Engineer: The site's only aromatic residue is a phenylalanine, set on a helix among aliphatic and charged side chains. It belongs to a death domain-containing protein from the sponge Amphimedon queenslandica, and the binder is a 79-residue minibinder.

Target: MATNPEELKRAFDRELNITDFRLVWEKAGVLAGRWDSIGILLGISYKKLYEIESETKTARGCLQKVFDCWLSRNYDYKSHGVPTLRMLCNSIKSNSGGADLALAIEIAKEYAINLTSSGKATTSPVDTSSK

Starting design: SKSISLKKLEKAYSELSEEEIEILSDSYNEFKSLVKREGADEESLKAKFFKFLIIAVMNEDDDSVVRALSRLEELVEAQ

Structure prediction before any mutation:
């Protein structure tokens, strides 16, 4: 089945919010060592990144606060853009190294699949009740 | 089965317009090399198309690139 590029573009540009935190963290939490560069690329101010670092003892905690700040639009989103899958993937892809690109691709696949299949959740394959 | 998928890819690429062939020339070479190295049954080929389409959309490549990739996939699947 051919991929629908218009649906994929809509998935990449779909606005995210705090309810997406769990999925974003589940997929990108492994990048905690890069929390500051990710925060910069997401548009989090240097003042905010400094506050996060000064109040937080671990890289994982810092990245969690970066994603919380980002998904809650606690940054200049009118200048940098509202949270989208495109922004997340670009913040990850801009790190050098093939593993970071592969992770960005896996995140994009997960969101594209979830967004395109959200209307198909009325009967799941694991439900064996009569059709 | 793997050699069948590569023949489908080569035939589909040859059916693209001259413009589409030029647009995809670098990505097609990488795509073909990946298919040769890892093999390409139909499911793995679909996954590779999806990967390249995701990269193009993520990088905000020109719409002509996205359309050309989609056209190539359609031509492969039509065989």
């Amino acid at each position: 089945m051919a991929t629908n590029p218009e649906e994929l573009k809509r998935a990449f540009d779909r606005e995210l919010n705090i309810t997406d935190f769990r999925l974003v963290w589940e997929k990108a939490g492994v990048l905690a060592g890069r929390w500051d560069s990710i925060g910069i690329l997401l548009g989090i101010s240097y003042k905010k990144l400094y506050e996060i670092e000064s109040e937080t003892k671990t890289a994982r905690g810092c990245l969690q606060k970066v994603f919380d700040c980002w998904l809650s639009r606690n940054y200049d989103y009118k200048s940098h853009g509202v949270p989208t899958l495109r922004m997340l993937c670009n913040s990850i892809k801009s790190n050098s190294g093939g593993a970071d690109l592969a992770l960005a691709i896996e995140i994009a696949k997960e969101y594209a699949i979830n967004l395109t299949s959200s209307g198909k959740a009325t009967t799941s394959p694991v439900d064996t009740s009569s059709k | 089965s793997k050699s069948i998928s590569l023949k489908k890819l080569e035939k589909a690429y040859s059916e693209l317009s001259e413009e589409e062939i030029e647009i995809l020339s670098d990505s097609y070479n990488e795509f073909k090399s990946l298919v040769k190295r890892e093999g390409a049954d139909e499911e793995s080929l679909k996954a590779k198309f999806f990967k390249f389409l995701i990269i193009a959309v993520m990088n905000e490549d020109d719409d002509s690139v996205v359309r050309a990739l989609s056209r190539l996939e359609e031509l492969v699947e039509a065989q």

Analyst: Every structure and binding outcome here is predicted, and none is measured. The starting design has no reliable position on the target.

Engineer: Round one mutates the binder with Leu53Trp/Met58Lys/Ser70Leu. What happens?

Analyst: The variant is less likely to bind, by the model. The mutations lie in helices 3 and 4, but neither design docks convincingly, so contacts cannot explain the drop.

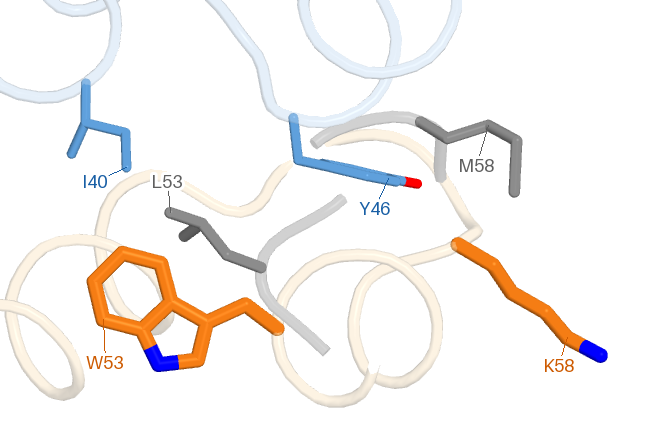
Met58Lys and Leu53Trp near target Ile40 and Tyr46, with the old binder overlaid on the new pose, old side chains gray, new ones orange and target residues blue. Each close-up shows one of several predicted models, with close polar atoms joined by dashes; the text goes by what most predictions agree on, which may be fewer bonds.

Engineer: What about Val57Trp/Val66Trp?

Analyst: That is predicted to weaken binding. Two small side chains on those same helices become bulky, still with no dependable pose to interpret. The start remains the working design.

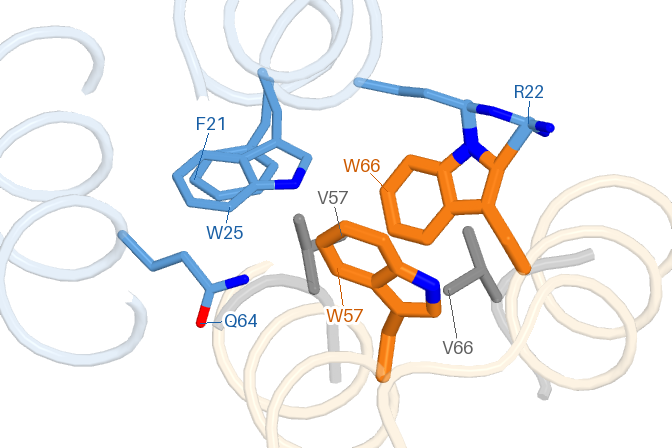
Val57Trp and Val66Trp near target Phe21, Arg22, Trp25 and Gln64, with the old binder overlaid on the new pose.

Engineer: And Phe50Glu/Glu60Phe/Ser70Asn?

Analyst: Predicted binding strengthens greatly, making this the working design. A defined pose appears. Glu50, on helix 3, forms a salt bridge with target Lys109 and rests against target Thr3. Asn70, on helix 4, hydrogen-bonds to target Glu6, while Phe60, in a loop, only grazes target Arg86. The polar pairings may help orient the binder, though the three mutations share the credit.

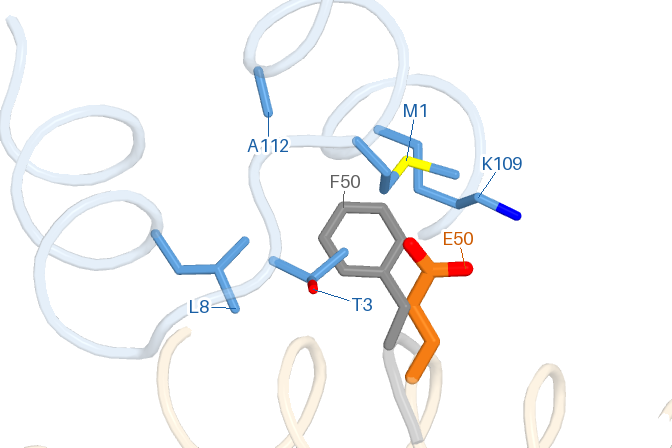
Phe50Glu with target Met1, Thr3, Leu8 and Lys109.

Engineer: How does Glu30Tyr/Ile55Arg/Leu69Arg fare?

Analyst: It is far less likely to bind, by the model, and the pose becomes uncertain. Binder Ile55 lies against target Leu101 and Ile105, and Leu69 against target Pro5, so both arginines probably bring charge onto nonpolar surface. Glu30 has no stable contact at this stage.

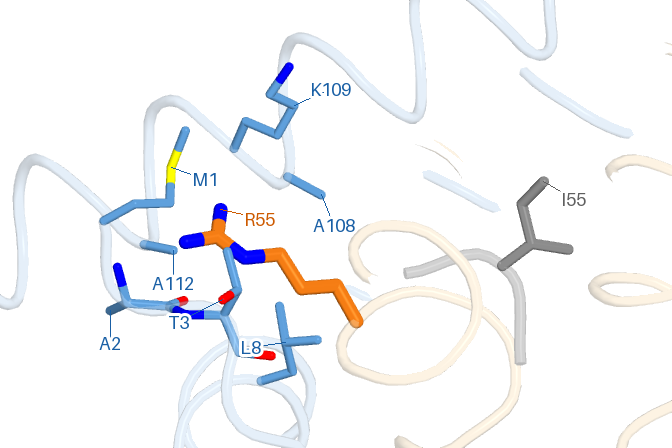
Ile55Arg overlaid on the earlier pose, near target Thr3, Leu8, Ala108 and Lys109.

Engineer: What does Ile54Glu/Val57Ile/Met58Tyr do?

Analyst: It is predicted to weaken binding severely, leaving no trustworthy pose. All three sit on helix 3. Ile54 covers target Leu8, Ile105 and Lys109, Val57 meets target Leu8, Lys9 and Phe12, and Met58 reaches target Phe12, Cys89 and Ala104. A buried carboxylate or a rigid ring could each disrupt this largely hydrophobic patch.

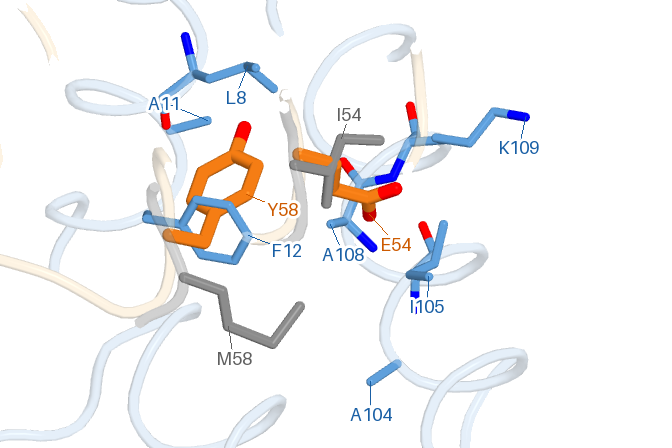
Met58Tyr and Ile54Glu overlaid on the earlier pose, with target Leu8, Phe12, Ala104 and Ile105.

Engineer: Next comes Glu50Phe/Leu53Lys/Glu73Asp.

Analyst: Binding is predicted to weaken. Phe50 still touches target Lys109 but cannot form the salt bridge. Lys53 turns a faint contact into a hydrogen bond with the backbone of target Thr3, and Asp73 remains marginal. Elsewhere, binder Ile55 leaves target Leu101 and binder Asp63 loses its salt bridge to target Lys9. One new hydrogen bond apparently cannot cover those losses.

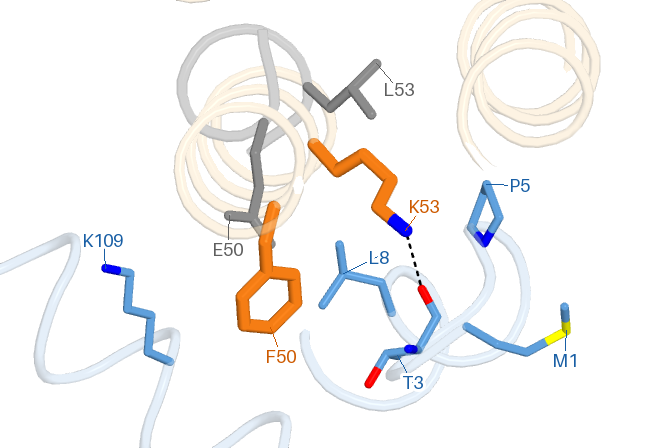
Glu50Phe and Leu53Lys with target Thr3, Pro5, Leu8 and Lys109.

Engineer: And Lys46Glu/Val57Leu?

Analyst: This pair is predicted to strengthen binding and becomes the working design. Position 46, on helix 3, gains a contact with target Met1. Leu57 keeps valine's partners, target Leu8, Lys9 and Phe12, and the backbone hydrogen bond to target Arg86. Although Glu50 leaves target Thr3, helix 2 joins in: Glu30 pairs with target Lys93, Leu34 meets target Leu101, and Arg37 meets target Gly98. The binder may be seating more fully, through either mutation or both.

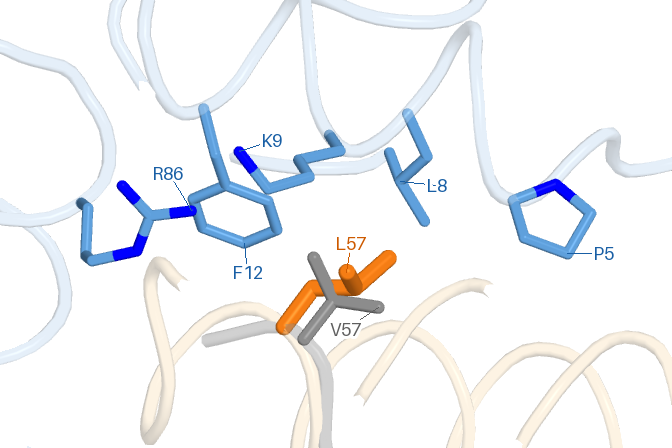
Val57Leu with target Leu8, Lys9, Phe12 and Arg86.

Engineer: What follows from Glu30Asp/Glu73Leu?

Analyst: By the model, it is less likely to bind. Aspartate keeps the charge but, one carbon shorter, seems unable to reach target Lys93 and Leu101, and the salt bridge disappears. Position 73 trades target Met1 for Pro5, while binder Leu34, Glu50 and Leu53 each lose a contact.

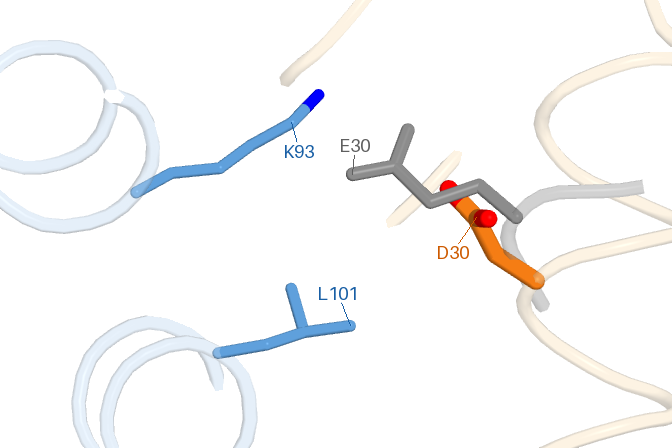
Glu30Asp with target Lys93 and Leu101.

Engineer: How about Ile21Lys/Glu50Phe?

Analyst: Predicted binding falls. Position 21, on helix 2, stays clear of the target. Phe50 adds target Leu8 to its Lys109 contact, and binder Phe60 gains a backbone hydrogen bond to target Arg86, so the contacts do not explain the decline. Both returns to phenylalanine lose ground, which hints that an acid suits the nearby lysine better.

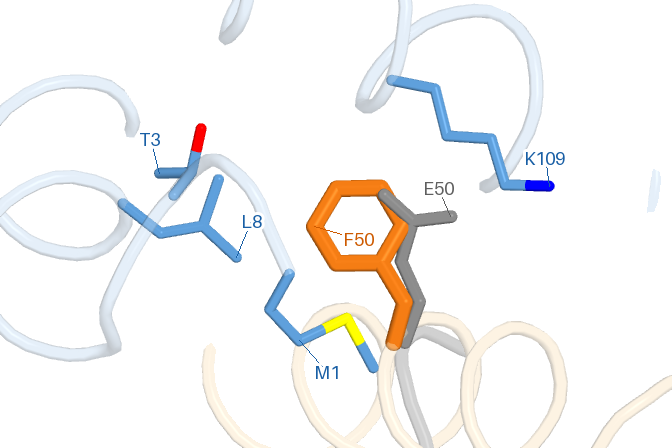
Glu50Phe with target Met1, Thr3, Leu8 and Lys109.

Engineer: Then Glu30Tyr/Met58Trp/Val66His?

Analyst: A large predicted loss of binding, with no reliable pose. Tyr30 removes the charge facing target Lys93. Met58 nestles among target Phe12, Cys89, Lys93, Leu101 and Ala104, where tryptophan may be too bulky. Val66, on helix 4, fits against target Pro5, Glu6 and Lys9, and histidine could crowd them.

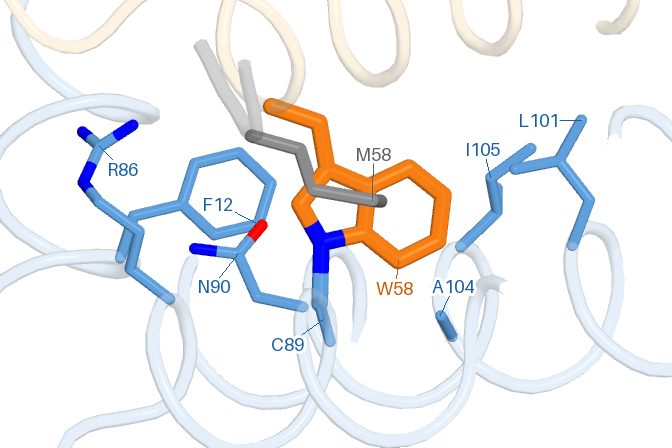
Met58Trp with target Phe12, Cys89, Leu101 and Ala104.

Engineer: What of Leu34Met/Phe60Glu/Asp61Ser?

Analyst: Predicted binding is essentially unchanged, so the working design stays. Met34 adds target Ile105 to its Leu101 contact. In the loop, Glu60 brushes target Arg86 as lightly as phenylalanine does. Ser61 lets go of that arginine but keeps the hydrogen bond to target Lys9, which uses the backbone. These loop side chains appear tolerant.

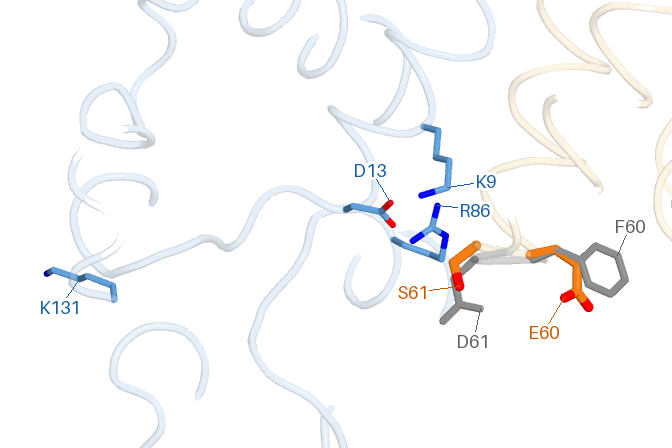
Asp61Ser and Phe60Glu with target Lys9, Asp13 and Arg86.

Engineer: And Glu30Trp/Leu34Met?

Analyst: That is much less likely to bind, by the model. Trp30 touches target Leu101 but forfeits the salt bridge to target Lys93. Met34 now has no lasting contact, and binder Arg37, Phe49 and Leu53 lose contacts too, though Phe60 gains a backbone hydrogen bond. Since the previous round tolerates Met34, tryptophan is the likelier cause.

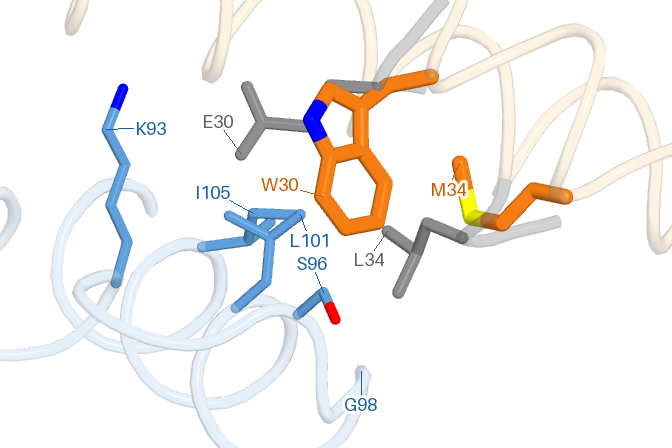
Glu30Trp and Leu34Met with target Lys93, Gly98, Leu101 and Ile105.

Engineer: What happens with Phe49Leu/Asn59Tyr/Val76Trp?

Analyst: Binding is predicted to weaken sharply. Tyr59, on helix 3, leans on target Lys93 without asparagine's hydrogen bond, and Glu30's salt bridge to that lysine goes too. Binder Ile55 and Met58 slip off target Leu101, though Met58 gains target Ile105. Positions 49 and 76 withdraw from target Met1. Stripping the lysine of its polar partners is a plausible cost.

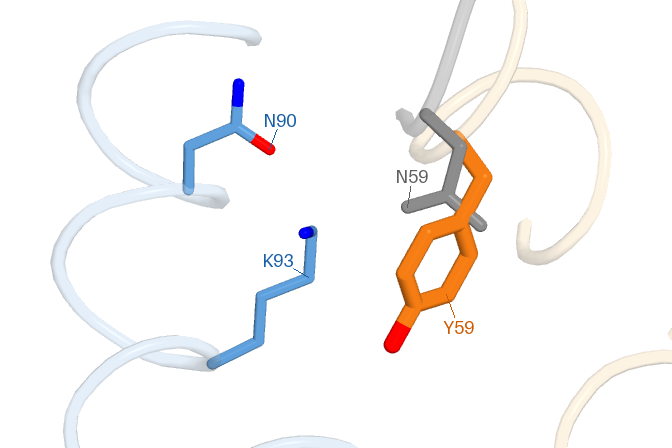
Asn59Tyr with target Asn90 and Lys93.

Engineer: And Glu38Met/Phe49Arg?

Analyst: The model finds it about as likely to bind, and it is not carried forward. Met38, on helix 2, firms up a faint contact with target Ala102. Arg49 gives up target Met1 and only skims target Thr3. Either both matter little or their effects cancel.

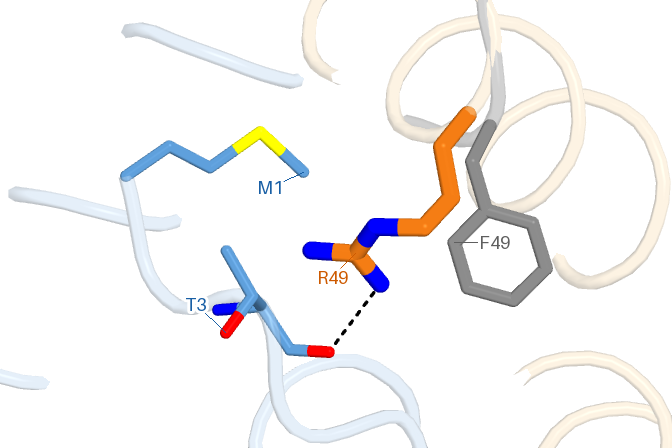
Phe49Arg with target Met1 and Thr3.

Engineer: What does Ile55Val/Asp62Lys bring?

Analyst: A steep drop in predicted binding, and the pose is no longer dependable. Valine has one carbon fewer to offer target Leu101 and Ile105. Loop residue Asp62 sits just within reach of target Lys9, so a lysine there may be repelled. The two effects cannot be separated.

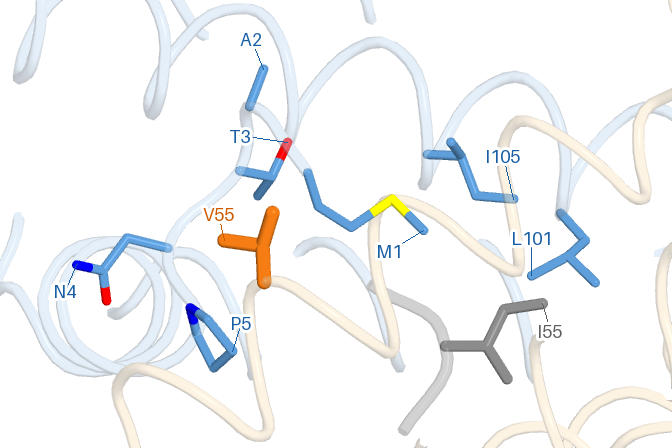
Ile55Val overlaid on the earlier pose, with target Leu101, Ile105 and the target's N-terminal residues.

Engineer: How does Leu34Phe/Phe49Met do?

Analyst: It is more likely to bind, by the model, and becomes the working design. Where Leu34 touches only target Leu101, Phe34 spans target Leu101, Ala102 and Ile105. Met49 releases target Met1, and binder Glu73 settles against target Pro5. The ring's broader nonpolar coverage probably helps, though it is not tried alone.

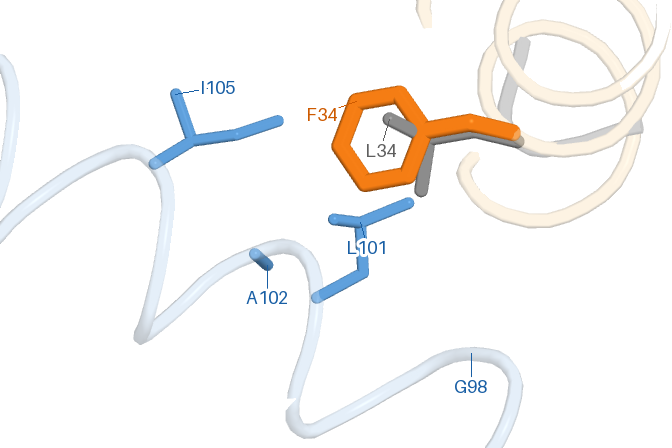
Leu34Phe with target Gly98, Leu101, Ala102 and Ile105.

Engineer: What about Glu46Ser/Leu69Asn?

Analyst: This is predicted to weaken binding greatly. Position 46 now has no consistent contact with either side chain. Asn69 loses leucine's hold on target Pro5, Glu73 leaves that proline too, and Asn70's hydrogen bond to target Glu6 breaks. Helix 4 seems to need a hydrophobic anchor, in keeping with the earlier arginine at 69.

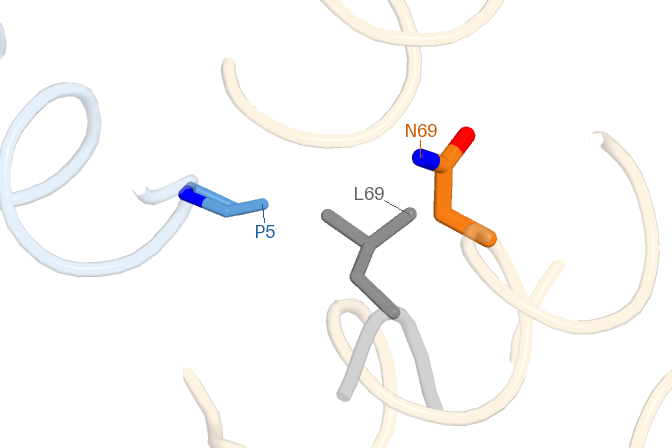
Leu69Asn with target Pro5.

Engineer: And Leu53Gln/Ile54Pro/Met58Val?

Analyst: The variant is far less likely to bind, by the model, and cannot be placed with confidence. Gln53 puts a polar group where leucine meets target Thr3, Pro5 and Leu8. Proline may kink helix 3 where Ile54 covers target Leu8, Phe12 and Ile105, and valine probably falls short of the space Met58 fills.

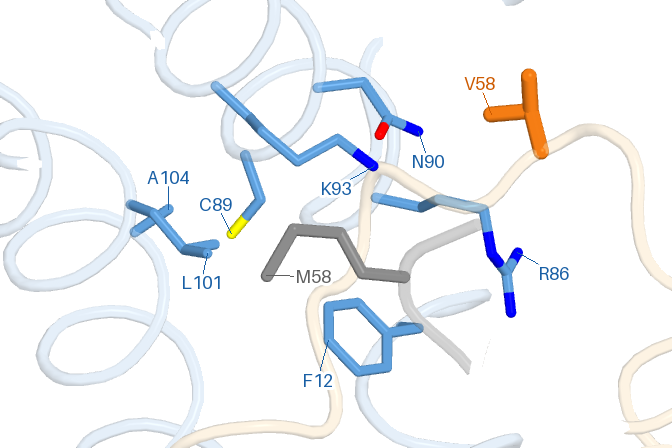
Met58Val overlaid on the earlier pose, with target Phe12, Cys89, Leu101 and Ala104.

Engineer: Which design comes out best overall?

Analyst: The one carrying Leu34Phe/Lys46Glu/Phe49Met/Phe50Glu/Val57Leu/Glu60Phe/Ser70Asn. By the model, it is far more likely to bind than the start, and its predicted interface is confident.

Final design: SKSISLKKLEKAYSELSEEEIEILSDSYNEFKSFVKREGADEESLEAKMEKFLIIALMNFDDDSVVRALNRLEELVEAQ

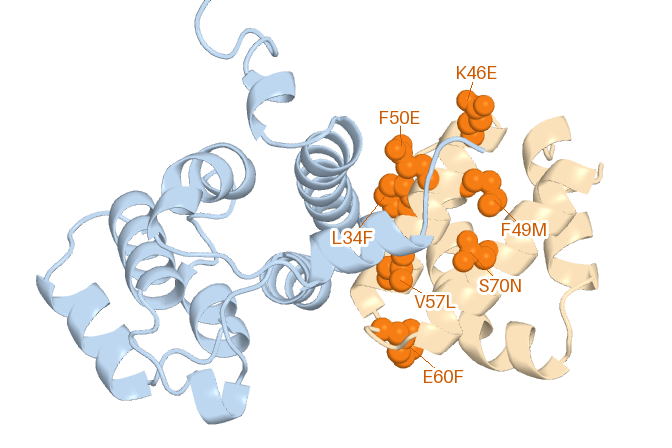
The final complex, with the target pale blue, the binder pale orange and side chains that differ from the start as orange spheres.

Engineer: So what does this target want from a binder?

Analyst: The predictions favor a hydrophobic center with polar partners around it. Binder Leu53, Ile54, Ile55, Leu57 and Met58 offer medium-sized nonpolar side chains to the patch around target Leu8, Phe12, Leu101 and Ile105. Phe34 extends that coverage with a ring, while Val66 and Leu69 hold target Pro5.

At the rim, the predictions favor acids facing the target's lysines: Glu30 for Lys93, Glu50 for Lys109 and Asp63 for Lys9. Binder Asn59 and Asn70 add hydrogen bonds to target Lys93 and Glu6. Binder positions 49, 60 and 61 look more forgiving.

They disfavor charge or proline in the hydrophobic center, rings or short side chains at 58, polar residues at 69, a shorter or aromatic replacement for Glu30, and probably positive charge near target Lys9. Because the mutations come in groups, each single-position preference remains an inference.